Mutations in a minibinder against SH3 domain-binding glutamic acid-rich-like protein

An arginine projecting from a helix, with a glutamate one turn away, marked the binding site on this target, the SH3 domain-binding glutamic acid-rich-like protein of jawed vertebrates. Around it lay loops rich in serine, threonine and proline. The starting binder had 66 residues and faced the site with two helices. All structures here were predicted, and every binding outcome was computed from them rather than measured.

Target sequence: MVIKVFIASSSGSTAIKKQQQDIMGFLTVNKIDFEECDIVTSEDNRKWMREHVPEDFRPTTGVPLPPQIFNEEHYCGNYEAFFDAREEHAVYAFLGLTAPPGSKEAEALTRREQQ

Starting binder: SKEEAEEEFIKQIEELQESYGFLFDSLIELLENNPKFKEKYIKLIFDLYKEFKEDLIKLIKKFKAQ

Each mutant was compared with its parent, the best design up to that point. Mutations always refer to the binder.

1. L16I and F22Y were made in the first helix. L16 had rested on target T61, and F22 had sat among target A8, S11, I16, L65 and P66. Against the target, the pair made for a worse predicted binder. The new isoleucine still met T61, while Y22 traded target S11 for I39, and binder L23 left target R46. A hydroxyl may have been awkward in this largely nonpolar patch, although the branched isoleucine could also have strained the helix.

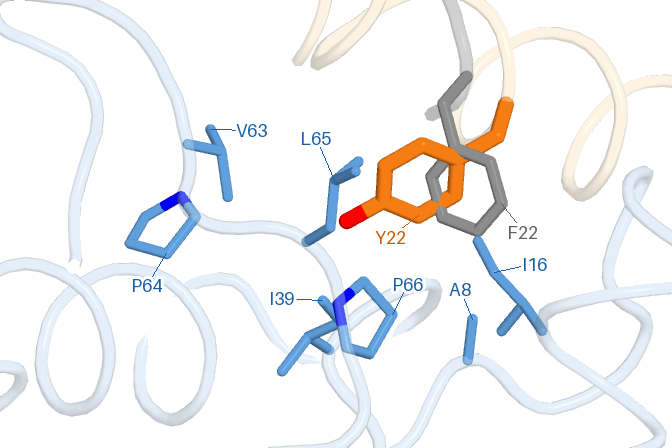
F22Y near target A8, I16, I39, L65 and P66, with the old side chain in gray, the new one in orange and target residues in blue. Throughout, dashed lines are the polar contacts of just the one model drawn; the description keeps to bonds found in a majority of the models.

2. Q12K and S26Q came next. Q12 had lain against target T60 and T61, with a backbone hydrogen bond to T61, while S26 had bonded to the backbone of target S10 and touched V40. Predicted affinity decreased relative to the parent. K12 retained only T60. Q26 still reached S10 and V40, but binder F22 lost target S11 and binder L23 lost target R46. The longer glutamine may have pushed the helix outward, though its effect could not be separated from that of K12.

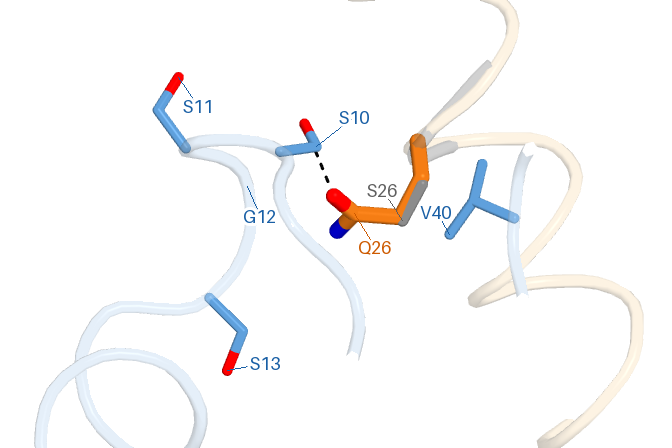
S26Q beside target S10, S11, G12, S13 and V40.

3. E15W replaced a first-helix glutamate that had leaned on target P59 and hydrogen-bonded to the backbone of T60. In this mutant, the modelled interaction with the target was greatly weakened. No reliable binding arrangement emerged, so new contacts could not be assigned. The large, rigid indole may have been hard to fit beside this loop.

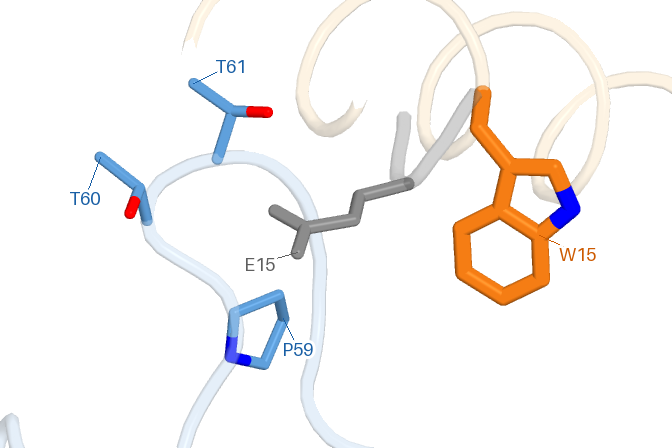
E15W, laid onto the parent's pose, with target P59, T60 and T61.

4. L30Q changed a leucine further along the first helix that had rested on target S10. Following the mutation, the complex was predicted to be less stable. Q30 kept that contact and added a hydrogen bond to target S9, so the contacts did not explain the decline. An extra hydrogen bond need not repay the cost of stripping water from a polar group.

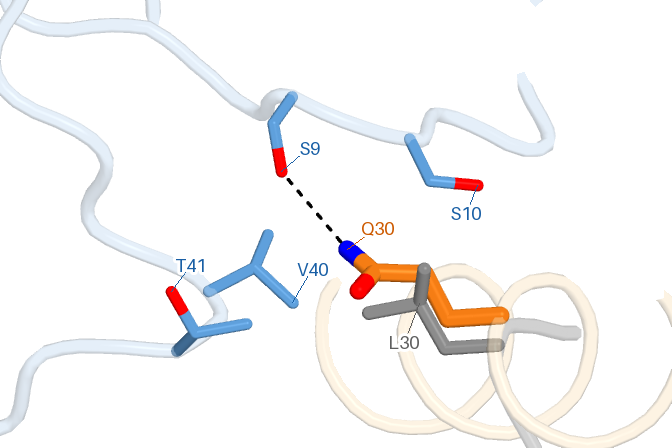
L30Q with target S9, S10, V40 and T41.

5. E15D and Y20E were combined. E15 had engaged target P59 and T60, and Y20 had hydrogen-bonded to target R50 while covering V63. Together they made for a much worse predicted binder. The mutant could not be placed on the target with confidence. Shortening residue 15 may have cost its backbone bond, and a charged glutamate was probably a poor substitute for a ring over valine, but neither was tested alone.

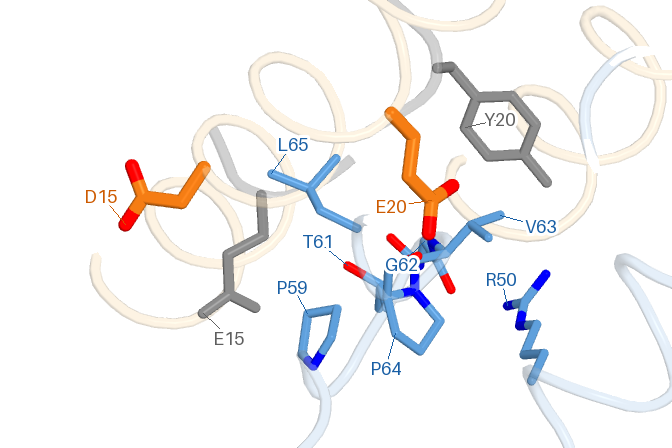
Y20E and E15D, laid onto the parent's pose, near target R50, P59, T61, G62, V63 and L65.

6. E18Q removed the charge from a first-helix residue that had only grazed target L65. Computed affinity was maintained at about the parent's level, and the mutation was not kept. Q18 brushed L65 just as lightly, suggesting that charge mattered little at this edge of the site.

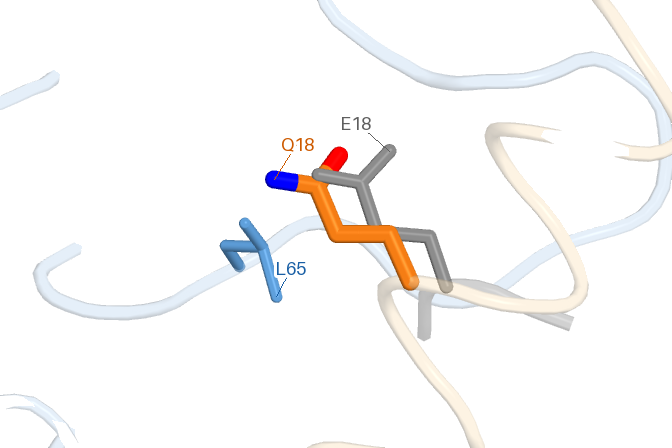
E18Q next to target L65.

7. F22I and L30K were introduced together. F22 had occupied the patch formed by target A8, S11, I16, L65 and P66, while L30 had met only target S10. The predicted interaction was strengthened, and this mutant became the parent. I22 retained just target I16, whereas K30 hydrogen-bonded to target S9 and S10 and lay across V40 and T41. Lysine plausibly suited the spot because its long carbon chain could pack while its amine reached the serines. Relief of crowding at position 22 may also have helped, so neither mutation could take sole credit.

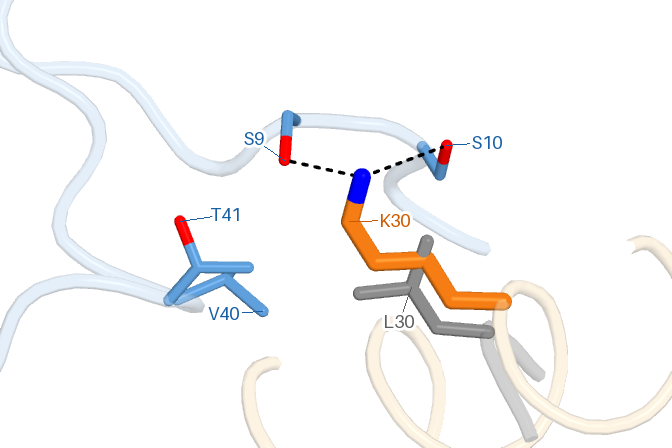
L30K among target S9, S10, V40 and T41.

8. E15V and L16E altered neighbors that were now only loosely engaged, E15 with target P59 and L16 with target T61 and G62. The resulting complex was computed to be less stable. V15 settled against P59, and E16 hydrogen-bonded to T61 and the backbone of G62, but binder K30 lost its bond to target S10. Partly burying a carboxylate, or placing valine in a helix, may have cost more than the new contacts returned.

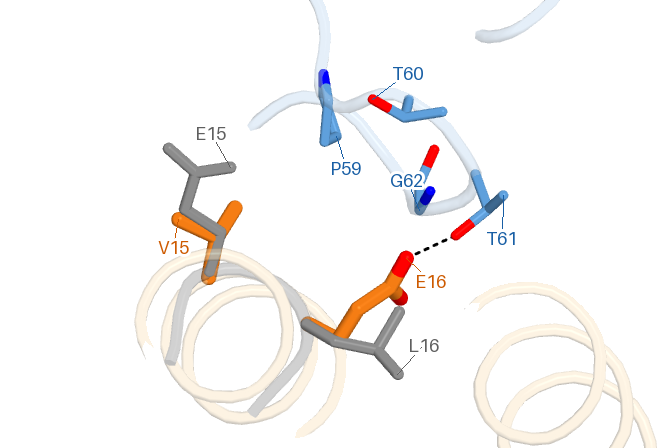
L16E and E15V along target P59, T60, T61 and G62.

9. L44A shortened a second-helix leucine that had rested on target T41. Against the target, it made for a worse binder in the prediction. A44 had no lasting contact, and although binder Y41 now met target T41, binder K30 again lost its bond to target S10. The leucine probably supplied useful nonpolar cover for the threonine and may have steadied the nearby lysine.

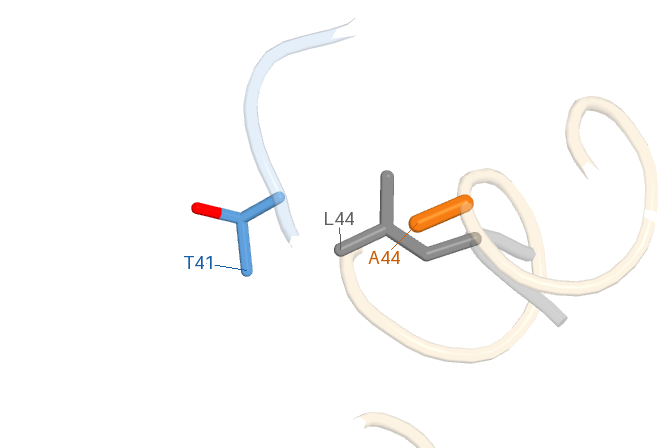
L44A opposite target T41.

10. L27Y enlarged a first-helix residue that had sat against target V40. Expected affinity fell below the parent's. Y27 stayed on V40 and gained a hydrogen bond to target R46. However, binder L23 lost target I39 and V63, and binder S19 also came off V63. The ring seemed to have displaced central packing that was worth more than the added bond.

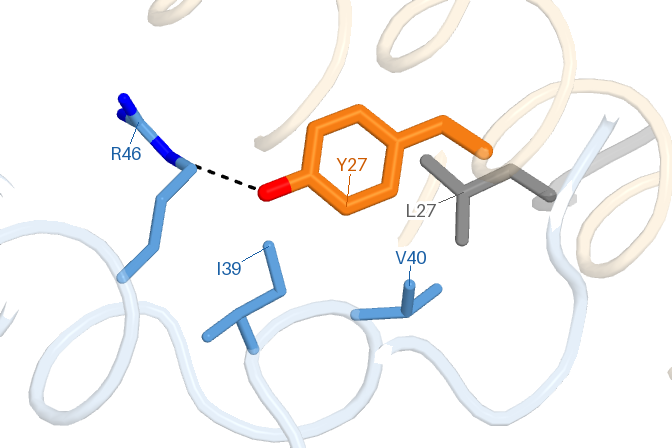
L27Y with target I39, V40 and R46.

11. E29N and K62I changed one residue in each helix. E29 had touched target S10, and K62 had just reached target T60. The modelled interaction was essentially preserved, and the parent was retained. N29 hydrogen-bonded to the backbone of S10 while binder S26 lost its own bond there, perhaps an even exchange. I62 remained peripheral, skimming target T60 and T61.

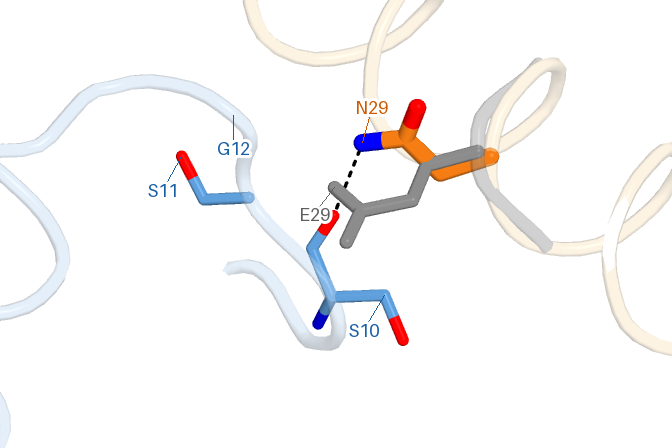
E29N beside target S10, S11 and G12.

12. S26G was paired with E29N. S26 had bonded to the backbone of target S10 and touched V40, and E29 had rested on S10. Following these mutations, the complex was predicted to be more stable, and both were carried forward. G26 lay lightly against target S9, S10 and V40, N29 bonded to the S10 backbone, and binder L23 regained target R46. Glycine may have let the helix settle closer while asparagine took over the serine's bond. Since E29N had brought no gain alongside K62I, S26G or the pairing seemed the likelier cause.

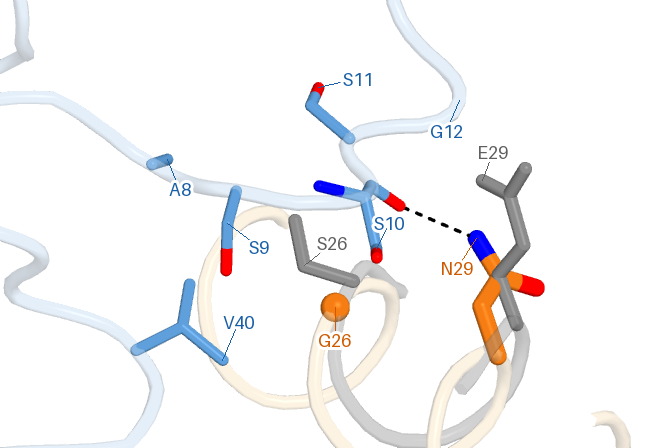
S26G and E29N facing target A8, S9, S10, S11, G12 and V40.

13. D55N neutralized a second-helix aspartate that had formed a salt bridge with target R50 and touched T61. This single mutation made for a better predicted binder, which became the parent. The salt bridge disappeared, but N55 packed against target T61 and G62 and made hydrogen bonds involving backbone atoms with both. Binder Q12 also engaged target T60, while binder Y20 moved from target V63 to G62. Unlike a carboxylate, an amide can donate hydrogen bonds as well as accept them, which probably suited this uncharged loop.

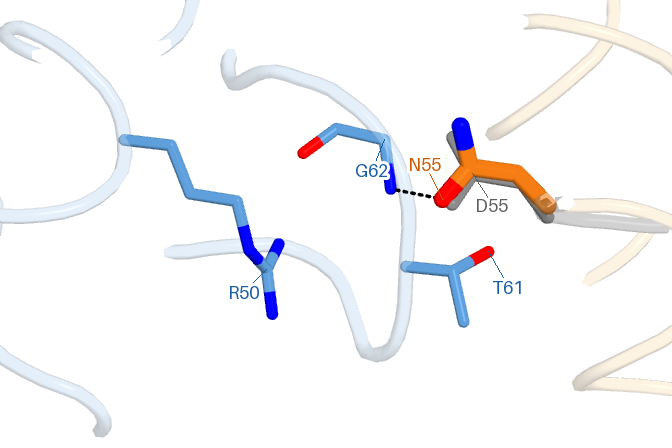
D55N with target R50, T61 and G62.

14. L16E was combined with E51Q. L16 had only skirted target T61 and G62. E51, in the second helix, had formed a salt bridge with target R46 while lying near the like-charged E43. Predicted affinity decreased sharply. Q51 hydrogen-bonded to E43 but gave up the salt bridge. E16 bonded to T61 and the G62 backbone, while binder N55 lost its bonds to those same residues. Competition for the loop and loss of the charge pair could both have contributed.

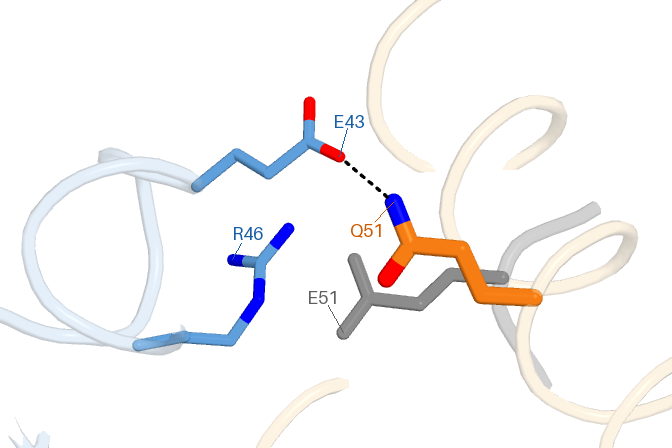
E51Q near target E43 and R46.

15. E15Y and L23Y put two aromatic rings on the first helix. E15 had scarcely reached target P59, whereas L23 had nestled among target I39, V40 and R46. In this mutant, the computed interaction was greatly weakened. Y15 spread over target P59, T61, G62, V63 and L65 and bonded to the V63 backbone, but binder Q12 lost target T60. Y23 traded target V40 for V63. Despite the broader contact, either ring may have been too bulky for the helix to seat well.

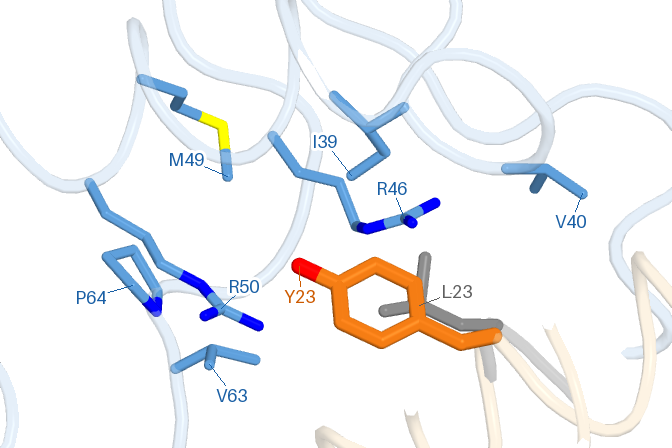
L23Y among target I39, V40, R46, M49, R50 and V63.

16. E51V and N55D were made in the second helix. E51 had paired with target R46, and N55 had bonded to target T61 and G62. The modelled complex was less stable. V51 lost the salt bridge and only brushed target E43 and R50, while D55 recovered its bridge to R50 at the expense of the loop hydrogen bonds. Undoing the favorable D55N could have been enough to explain the decline, leaving the cost of V51 uncertain.

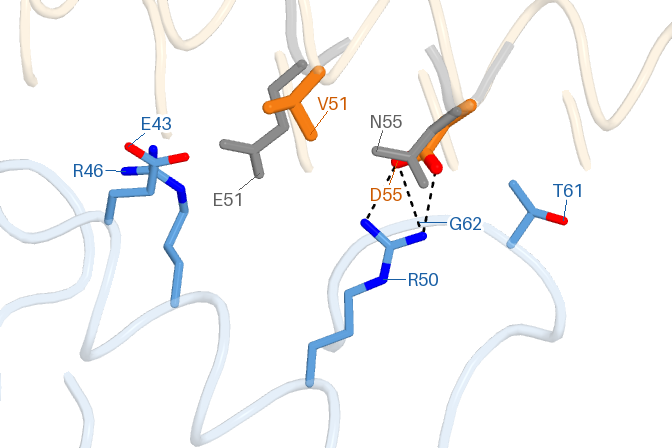
N55D and E51V with target E43, R46, R50, T61 and G62.

17. E15K and K58F followed. E15 had been in faint contact with target P59, and K58, in the second helix, had lain on target T61. They made for an essentially unchanged predicted binder and were not kept. K15 and F58 met the same partners as their predecessors, while hydrogen bonds around the loop rearranged. Position 15 thus appeared to tolerate a long, flexible side chain of either charge, and the ring at 58 offered no evident advantage.

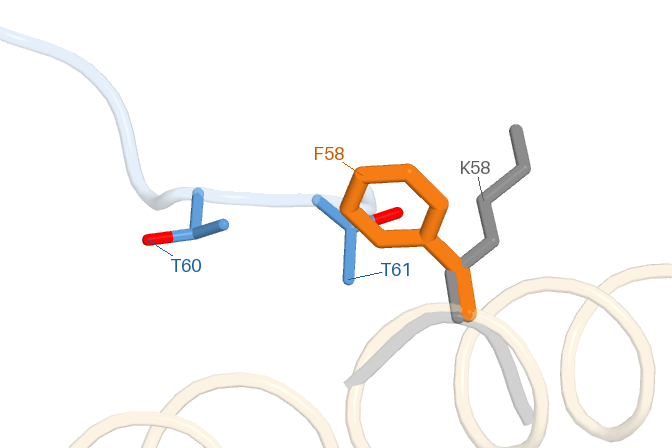
K58F beside target T60 and T61.

18. L23H changed the central leucine that had packed against target I39, V40 and R46. Computed affinity dropped far below the parent's. No dependable complex was obtained. A flat, polar imidazole was probably a poor match for this aliphatic surface, and the result suggested that the tyrosine tried here had also been unfavorable.

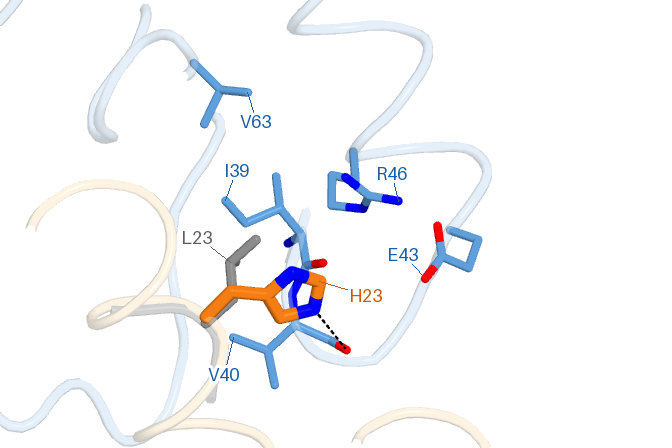
L23H, laid onto the parent's pose, with target I39, V40, E43, R46 and V63.

19. Q12N shortened a first-helix glutamine that had touched and hydrogen-bonded to target T60. The predicted interaction was preserved, and the parent stayed. N12 kept the hydrogen bond without the packing, while binder S19 lost its bond to the backbone of target V63. Either amide seemed able to serve here.

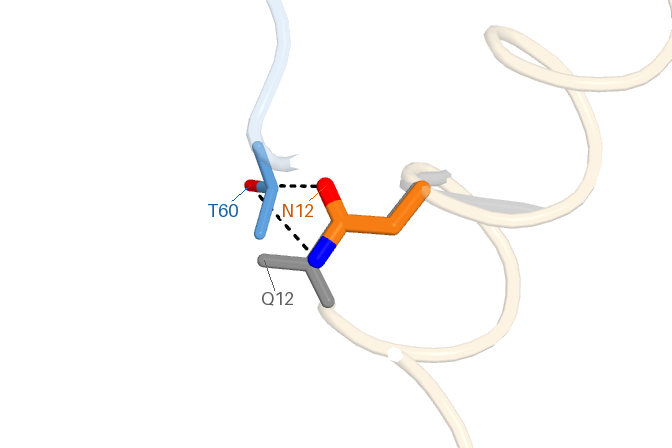
Q12N next to target T60.

The best design overall was mutant 13, carrying F22I, S26G, E29N, L30K and D55N. It was predicted to bind far better than the starting design, with a confidently modelled interface.

Final binder: SKEEAEEEFIKQIEELQESYGILFDGLINKLENNPKFKEKYIKLIFDLYKEFKENLIKLIKKFKAQ

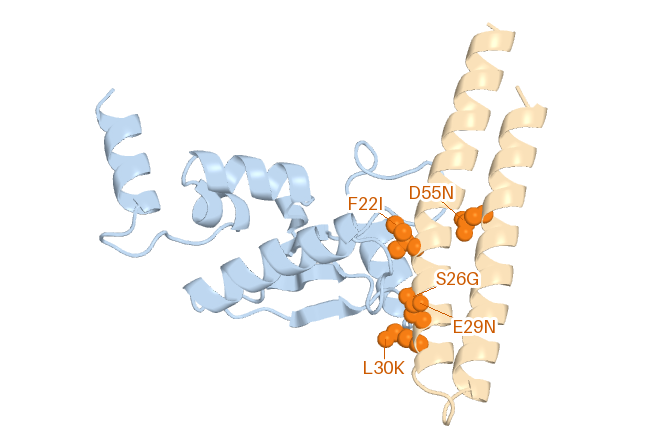
The whole final complex, with the target in pale blue, the binder in pale orange and the side chains that differ from the start as orange spheres.

At the center of the site, the predictions favored aliphatic side chains of moderate size: binder L23 on target I39, V40 and R46, binder L27 on target V40, and binder L44 on target T41. Binder I22 covered target I16 and P66. Along the serine-rich loop, they favored a tiny residue at binder position 26, an amide at 29 for the backbone of target S10, and lysine at 30 for target S9 and S10, although these gains all came in pairs of mutations.

On the other side, the clearest predicted preference was for a neutral amide at binder position 55, bonded to target T61 and G62, over an aspartate paired with target R50. Either amide at binder position 12 served for target T60. Keeping binder E51 opposite target R46 also looked prudent, though it was never changed alone.

The predictions disfavored histidine at binder position 23, tyrosine at 27, tryptophan at 15, glutamine at 30 and alanine at 44. With less certainty, they also argued against tyrosine at 15, 22 or 23 and glutamate at 16 or 20. Several of these added hydrogen bonds and still fared worse, so a new polar contact appeared worthwhile only when it left the overall fit intact.